The binder, an antibody Fv, covered a surface of a Sphingomonas PemK/MazF family toxin made of a helix near the C-terminus, the tail beyond it and neighbouring loops. The helix offered both charged and hydrophobic side chains.

Target sequence: MALTRGDVVLVAEGKPRPVVIIQSDSLPTPDAVLICPLTSFLIDAPIYRPTIGPSATNGLIVTSQLMLDRVTPARRTRIDRAIGRLSDPDMERLALALIVLLDLVG

Starting binder: VH: EVQLVESGGGLVQPGGSLRLSCAASGFKFKLTSFHWVRQAPGKGLEWVASIIVVLGRSYYADSVKGRFTISADTSKNTAYLQMNSLRAEDTAVYYCARTDIPTAPGDALDYWGQGTLVTVSS VL: DIQMTQSPSSLSASVGDRVTITCRASQSVDIMLAWYQQKPGKAPKLLIYSATKLASGVPSRFSGSRSGTDFTLTISSLQPEDFATYYCQQYFDYPFTFGQGTKVEIK

Predicted starting complex, target first:
């Protein structure tokens, strides 16, 4: 299965869970890919948990949050299927929040 | 304190060009998105363009694509709007606004400049 | 594009009145909605973001609510400084779009 940055995919770890592929397309890794989990359990943590609204494009059905404090590798064999893609504004929100979280600008 | 100061507005003939400036201070310029929003006389607000400074990505309203270019210069803490091929319908007050990523989540426009008037008339 | 339709276009009210302005999105914008206040000759000022959250320094008489694609700005007791034009704005997807505005005038 071809996976690109910004894909919303289901990971098969018991109950299927939505995650976003965040790995750069130009830096592929063979066994695993970096992902950001999505959750529908909302908290007031805007930098660590940016809100993503559901759309037909992203394949989400409820208001969700990116769990930027839980970025992790996922084995490619555990990725079930793509259900959509993040919009451009949502990818920007993800990227900016990671930059702030990781202090990449100083 | 946060400041956004627009300049560069004025009277221009149709087909002409202007460059608007938005000088920013009091916050981390790179961690900010800048937006131009215009308001024609007696009319409502219209989003024109946005730039996400650290990502170098820009977005435009369809009415200005190919004619306007938003940019940012981090060495001068200034965002710009280059407006080419101006038309009468571009006549408006142009506001610079920001979204401050570290303090306000989302893309809400939490600070606005005072605006600069652009008049396109023969 | 996502169209934002405000109602009413204008209203007249007295100091102390409860004022309600509505904004309808042509499709889901989830909670990605802001409200702005603009006084004559001045720049807009952010009042509400994320549909319901008060911006810093905004009086508690202002509140926002959401029901599906319908959004409401409420001023619980109108003050003299609240006579202005109010705009909603979605930031769910590009192009970001504003409602046409609601002018609140003294009766």
């Amino acid at each position: 299965m071809a996976l690109t940055r910004g894909d919303v995919v289901l990971v098969a770890e018991g109950k299927p869970r939505p995650v976003v592929i965040i790995q750069s397309d130009s830096l592929p890794t063979p066994d695993a890919v970096l992902i950001c989990p999505l959750t529908s359990f909302l908290i007031d943590a805007p930098i660590y948990r940016p809100t993503i609204g559901p759309s037909a494009t992203n394949g989400l059905i409820v208001t969700s949050q990116l769990m930027l404090d839980r970025v992790t590798p996922a084995r490619r064999t555990r990725i079930d299927r793509a259900i959509g893609r993040l919009s451009d504004p949502d990818m920007e929100r993800l990227a900016l929040a990671l930059i702030v979280l990781l202090d990449l600008v100083g | 304190e946060v400041q956004l100061v627009e300049s560069g507005g004025g009277l221009v003939q149709p087909g002409g060009s202007l460059r608007l400036s938005c000088a920013a201070s009091g916050f981390k310029f790179k961690l900010t998105s800048f937006h131009w929003v215009r308001q024609a006389p007696g009319k409502g607000l219209e989003w024109v363009a946005s730039i996400i400074v650290v990502l170098g990505r820009s977005y435009y309203a369809d009415s200005v694509k190919g004619r306007f270019t938003i940019s940012a210069d981090t060495s001068k803490n200034t965002a710009y709007l280059q407006m080419n091929s101006l038309r009468a319908e571009d006549t408006a007050v142009y506001y610079c606004a920001r979204t401050d990523i570290p303090t306000a989540p989302g893309d809400a426009l939490d600070y606005w400049g005072q605006g600069t008037l652009v008049t396109v008339s023969s | 594009d996502i169209q934002m339709t405000q109602s009413p276009s204008s209203l007249s009210a007295s100091v102390g009145d409860r004022v309600t302005i509505t904004c309808r999105a042509s499709q889901s914008v989830d909670i990605m909605l802001a409200w702005y206040q603009q006084k004559p000759g001045k720049a807009p000022k952010l009042l509400i973001y994320s549909a319901t959250k008060l911006a810093s320094g905004v009086p508690s008489r202002f509140s926002g609510s959401r029901s599906g694609t319908d959004f409401t700005l409420t001023i619980s007791s109108l003050q003299p400084e609240d006579f202005a034009t109010y705009y909603c704005q979605q930031y769910f997807d590009y192009p970001f779009t504003f409602g046409q505005g609601t002018k609140v005038e003294i009766k």

All structures and binding outcomes here were computed, not measured. Numbering runs sequentially along each chain rather than following an antibody scheme. Each candidate was built on and compared with the incumbent, the best design so far, which stayed in place unless a replacement is noted.

## Candidate 1

Heavy-chain V54I + light-chain Y94V changed a valine resting on target I99 and a tyrosine that touched target P89 and hydrogen-bonded to E92. Predicted binding trailed the incumbent's by far. No reliable pose emerged, leaving the cause uncertain, although valine could not have kept that hydrogen bond.

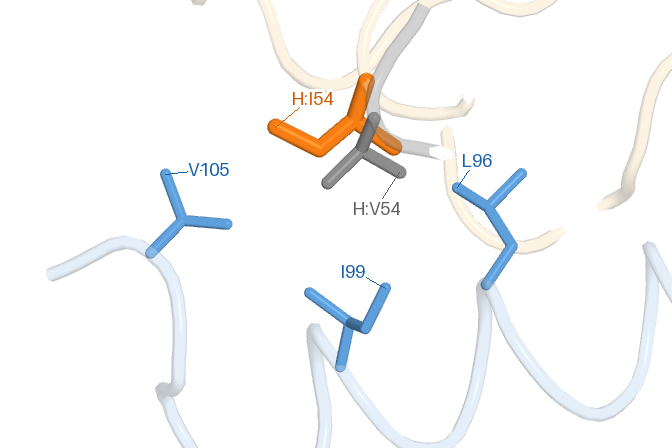
Heavy-chain V54I near target L96, I99 and V105, with the old side chain gray, the new one orange and target residues blue. Only one of the repeated predictions is pictured each time, with dashes for its possible hydrogen bonds; the text follows the consensus of the predictions, so the two can differ.

## Candidate 2

Heavy-chain P102N + light-chain D30S replaced a proline grazing target I47 and an aspartate that lay against target G53, P54 and T63, hydrogen-bonding to the last. Engagement was predicted to be preserved. The asparagine only brushed target V100 and the serine G53, suggesting that the aspartate's hydrogen bond was dispensable.

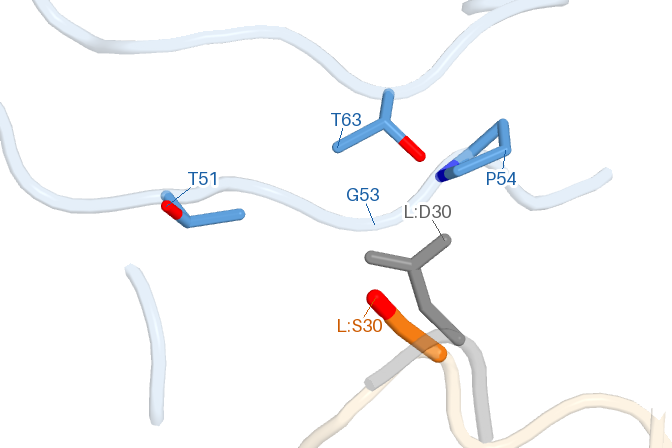
Light-chain D30S near target T51, G53, P54 and T63.

## Candidate 3

Heavy-chain P105L + D107R altered CDR-H3, where the proline touched target P46 and the aspartate paired with target R93. The modelled grip was about as tight as the incumbent's. The leucine found no lasting contact, but the arginine reached target E92 and the P89 backbone, perhaps trading one salt bridge for another.

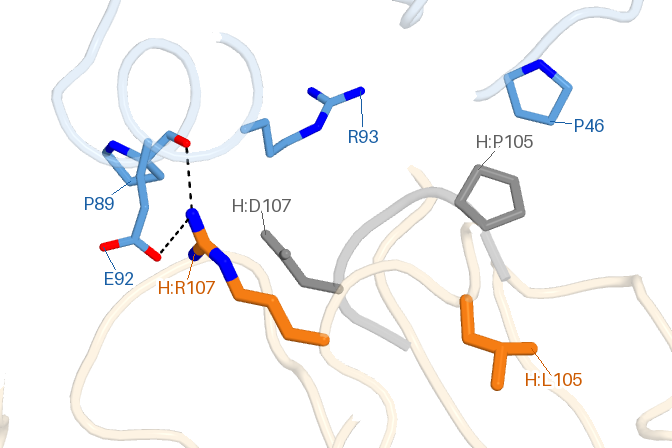
Heavy-chain D107R + P105L near target P46, P89, E92 and R93.

## Candidate 4

Light-chain D30V + Y94R replaced the aspartate beside target G53, P54 and T63 and the tyrosine on target P89 and E92. Predicted binding far surpassed the incumbent's, and both mutations were carried forward. The valine rested on target G53, while the arginine and heavy-chain R57 both formed salt bridges with target E92. Heavy-chain D107 lost its bridge to target R93 and sat near E92. Positive charge around that glutamate plausibly helped, though neither mutation was tested alone.

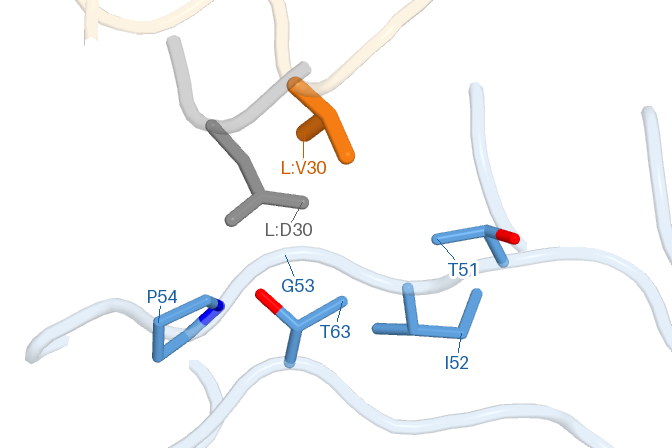
Light-chain D30V near target T51, I52, G53, P54 and T63.

## Candidate 5

Light-chain I31V + D93N changed residues lying against target T51 and P89, respectively. Engagement was predicted to be impaired. The shorter valine lost steady contact and the asparagine only skimmed P89, so thinner packing may have been responsible.

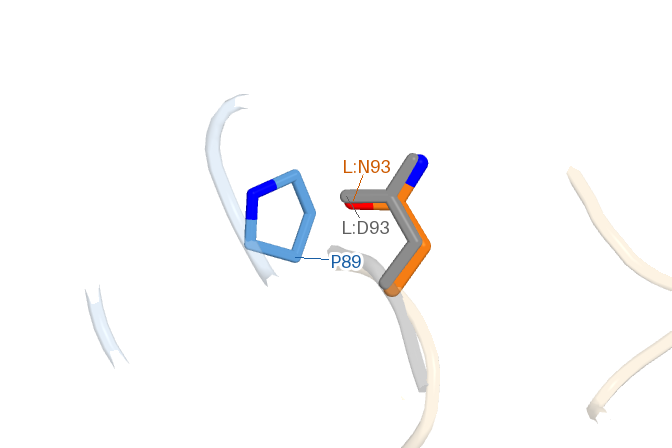
Light-chain D93N near target P89.

## Candidate 6

Light-chain M32Y replaced a CDR-L1 methionine that now leaned on target R93. The modelled grip was tighter, making this the incumbent. Tyrosine kept that contact and hydrogen-bonded to the target T51 backbone, while light-chain Y91 regained a backbone hydrogen bond to target R93. A rigid ring tipped with a hydroxyl apparently suited the space between helix and loop.

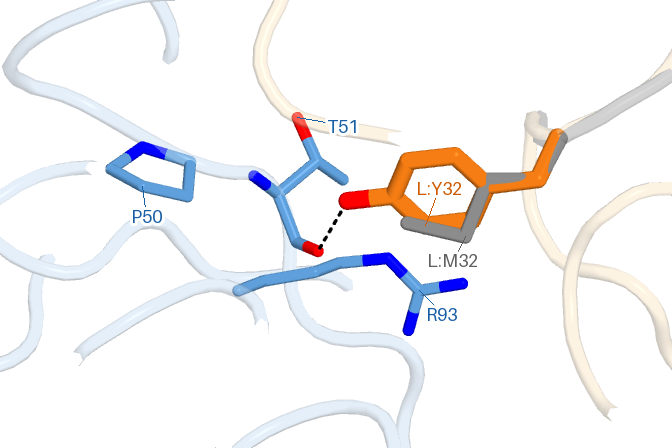
Light-chain M32Y near target P50, T51 and R93.

## Candidate 7

Light-chain I31Q + Y32N changed the isoleucine on target T51 and the tyrosine spanning target T51 and R93. Predicted binding fell far behind the incumbent's. Glutamine made no stable contact and asparagine scarcely reached R93. These amides probably could not replace the lost packing and backbone hydrogen bond.

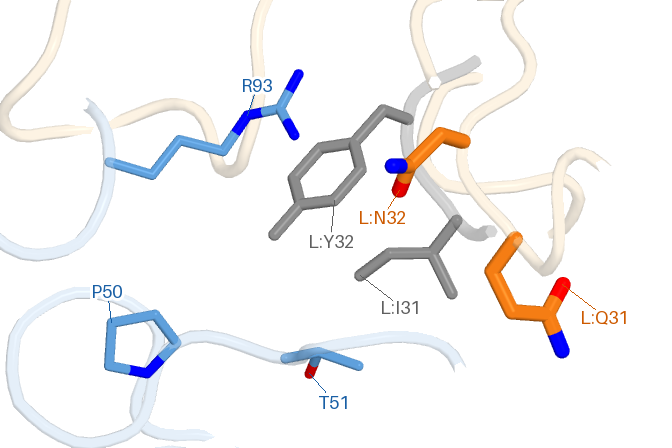
Light-chain Y32N + I31Q near target P50, T51 and R93.

## Candidate 8

Heavy-chain L31S + light-chain V30S put serines where hydrophobic residues touched target V105 and G53, respectively. Engagement was predicted to be severely impaired. Both contacts survived, and the light-chain serine even hydrogen-bonded to the target P54 backbone, but light-chain K53 lost its salt bridge with target D44. That loss and reduced hydrophobic burial may have contributed, though the contacts hardly explained so large a drop.

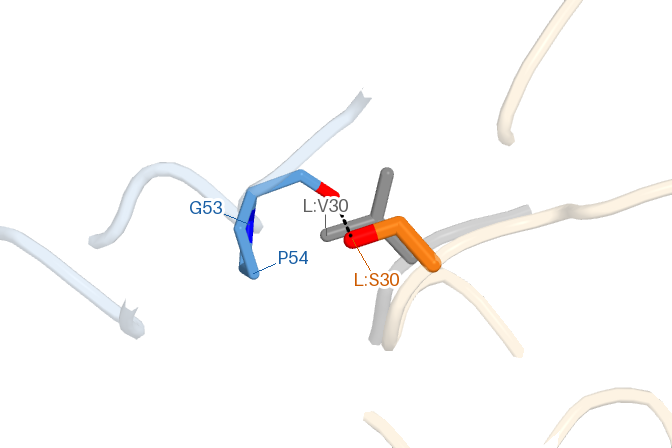
Light-chain V30S near target G53 and P54, with the old binder superimposed on the new pose.

## Candidate 9

Heavy-chain Y59I + I101Q replaced a hydrogen-bond donor to target E92 and an isoleucine against target L96. The modelled grip was much looser. The new isoleucine had no steady partner, and glutamine only grazed target V100. Each site probably received the opposite of the chemistry it favored.

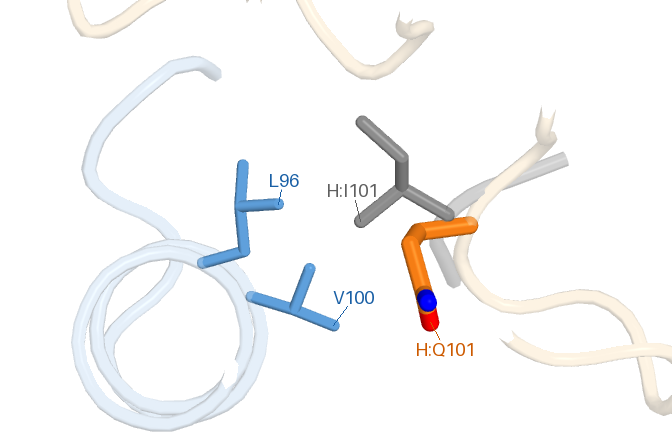
Heavy-chain I101Q near target L96 and V100.

## Candidate 10

Heavy-chain L55Y + T103G changed a leucine on target L96 and a threonine brushing target I47. Predicted binding trailed the incumbent's. Tyrosine covered target L96 and I99, but glycine lost contact and heavy-chain R57 no longer paired with target E92. The missing salt bridge or a floppier CDR-H3 may have outweighed the added packing.

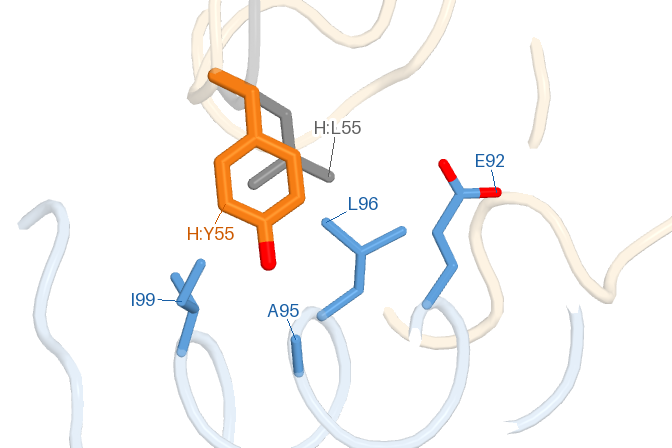
Heavy-chain L55Y near target E92, A95, L96 and I99.

## Candidate 11

Heavy-chain A104V + light-chain R94M replaced an alanine skimming target I47 and an arginine paired with target E92. Engagement was predicted to suffer. Neither new residue held a contact, and losing the charge pair seemed the likelier cause.

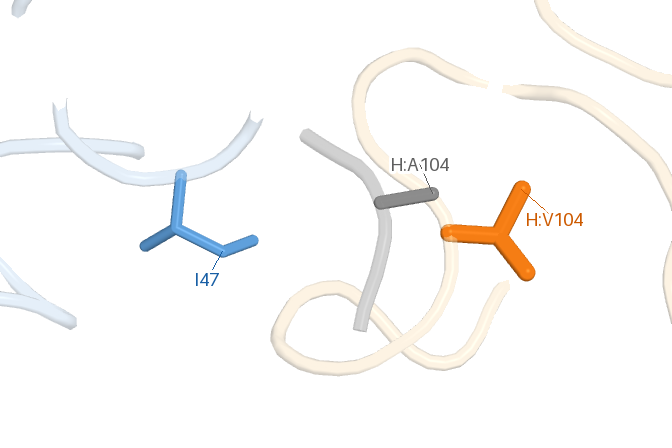
Heavy-chain A104V near target I47.

## Candidate 12

Heavy-chain R57A + light-chain I31L changed the other arginine on target E92 and the isoleucine on target T51. The modelled grip loosened. Leucine still met T51, whereas alanine had no lasting partner, again pointing tentatively to the salt bridge.

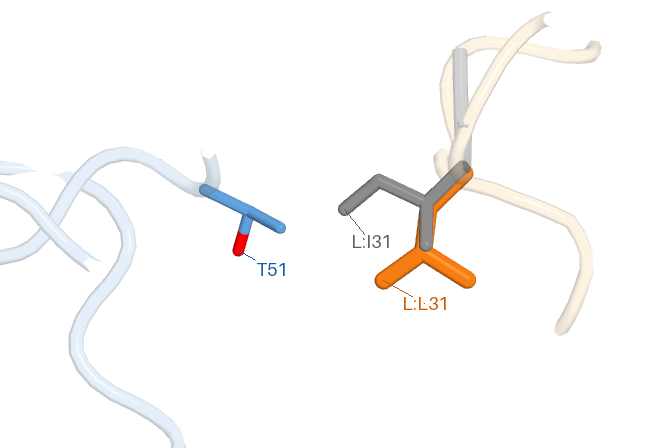
Light-chain I31L near target T51.

## Candidate 13

Heavy-chain I52L + V54I altered CDR-H2, where isoleucine touched target E92 and L96 and valine touched target I99. Predicted binding fell short of the incumbent's. The new isoleucine reached both I99 and V105 of the target, but the leucine kept only E92. Side-chain branching, as well as hydrophobicity, may have mattered beside L96.

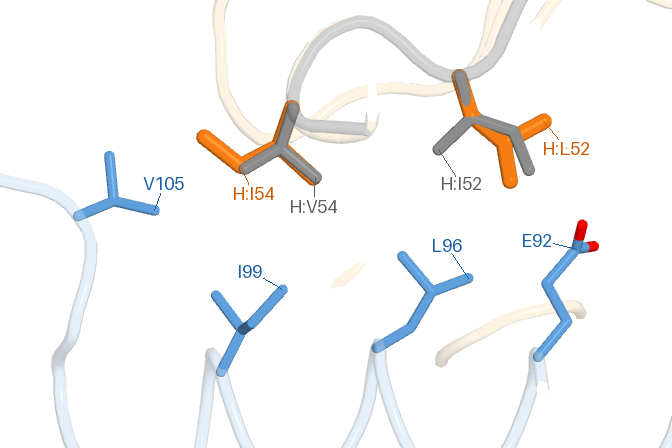
Heavy-chain V54I + I52L near target E92, L96, I99 and V105.

## Candidate 14

Heavy-chain P102S + light-chain F92Y replaced a proline grazing target I47 and V100 and a phenylalanine whose backbone hydrogen-bonded to target R93. Engagement was predicted to be enhanced, and both mutations entered the incumbent. Tyrosine kept the backbone bond, lay against target P89 and D90, and hydrogen-bonded to S87 and D90. The serine and heavy-chain I101 settled onto target V100. The added hydroxyl on the ring offered an attractive explanation, but either mutation could have contributed.

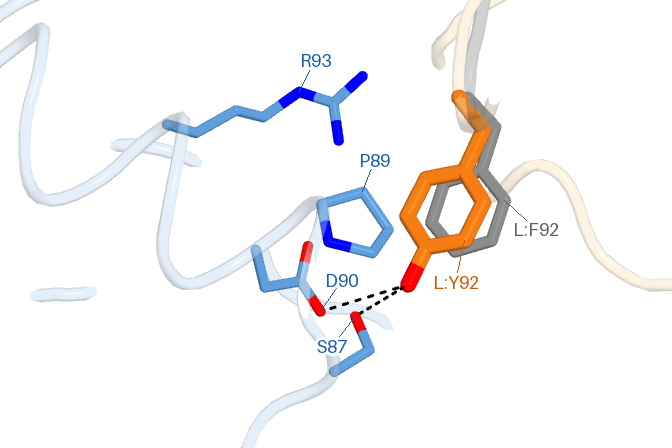
Light-chain F92Y near target S87, P89, D90 and R93.

## Candidate 15

Light-chain I31Y enlarged the residue on target T51. The modelled grip was looser than the incumbent's. The ring found no stable contact, light-chain Y92 lost target S87 and P89, and heavy-chain I101 lost target V100. The extra bulk probably disturbed how the binder sat.

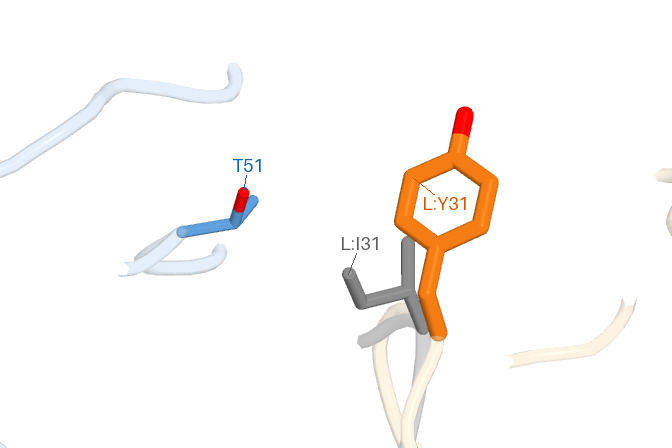
Light-chain I31Y near target T51.

## Candidate 16

Heavy-chain I52H + S102H changed the isoleucine on target E92 and L96 and the serine on target V100. Predicted binding trailed the incumbent's. The histidines kept those contacts, and the first added a hydrogen bond to E92, but heavy-chain R57 lost its salt bridge there. This may have been a poor exchange.

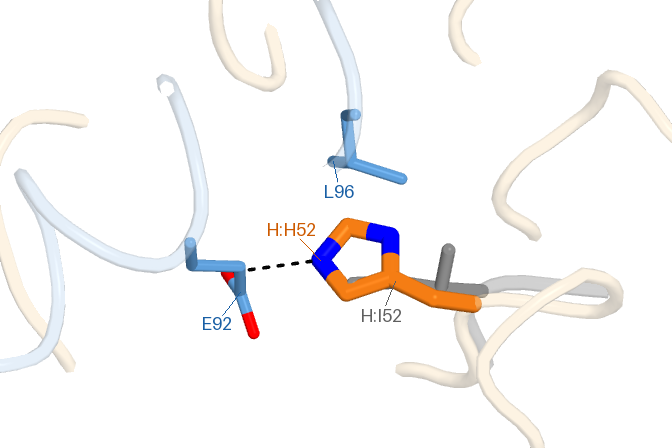
Heavy-chain I52H near target E92 and L96.

## Candidate 17

Heavy-chain L55I swapped the leucine on target L96 for its isomer. Engagement was predicted to be preserved. Isoleucine made the same contact, suggesting that either aliphatic shape would serve.

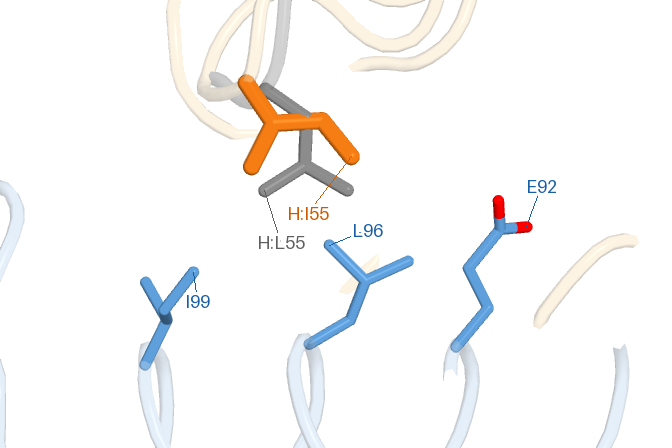
Heavy-chain L55I near target E92, L96 and I99.

## Candidate 18

Heavy-chain S102F + light-chain K53I replaced the serine on target V100 and the lysine paired with target D44. The modelled grip was far looser. Phenylalanine still touched V100, but isoleucine hardly met D44, and light-chain Y92 lost its packing against target D90. The broken salt bridge was a likely cause, although the bulky ring could have shared the blame.

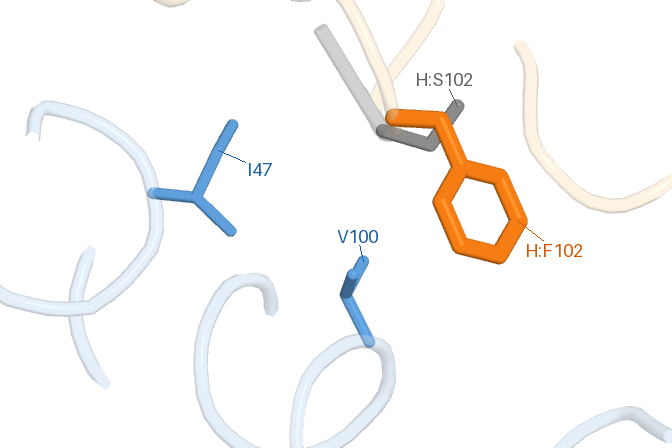
Heavy-chain S102F near target I47 and V100.

## The final design

Candidate 14 was the best overall, carrying heavy-chain P102S and light-chain D30V + M32Y + F92Y + Y94R. Its modelled interface was confident, and its predicted binding far exceeded that of the starting design.

Final binder: VH: EVQLVESGGGLVQPGGSLRLSCAASGFKFKLTSFHWVRQAPGKGLEWVASIIVVLGRSYYADSVKGRFTISADTSKNTAYLQMNSLRAEDTAVYYCARTDISTAPGDALDYWGQGTLVTVSS VL: DIQMTQSPSSLSASVGDRVTITCRASQSVVIYLAWYQQKPGKAPKLLIYSATKLASGVPSRFSGSRSGTDFTLTISSLQPEDFATYYCQQYYDRPFTFGQGTKVEIK

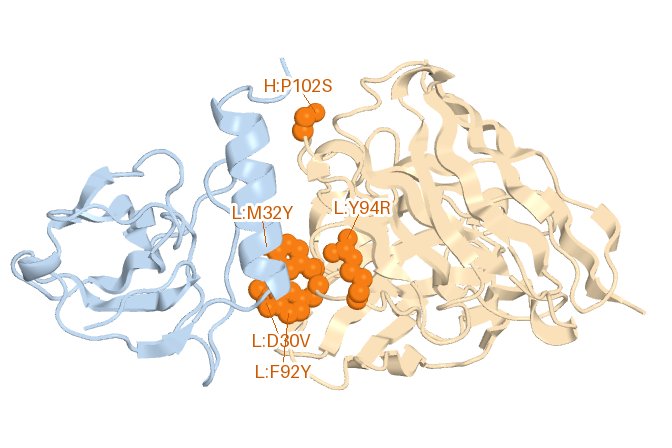
The whole final complex, with the target pale blue, the binder pale orange and side chains that differ from the start as orange spheres.

The predictions favored positive charge facing the target's acids: heavy-chain R57 and light-chain R94 at target E92, supported by a hydrogen bond from heavy-chain Y59, and light-chain K53 at target D44. They favored tyrosines that both packed and hydrogen-bonded, with light-chain Y32 spanning target T51 and R93 and light-chain Y92 reaching target S87, P89 and D90.

Over target L96, I99, V100 and V105, they favored aliphatic side chains at heavy-chain positions 31, 52, 54, 55 and 101, alongside a small serine at 102. Light-chain V30 and I31 suited the target loop at G53 and T51.

The changes to avoid were removing those salt bridges, making the hydrophobic contacts polar and putting a bulky ring at light-chain position 31. Since most mutations came in pairs, these preferences were largely inferred, and an extra contact alone did not guarantee better predicted binding.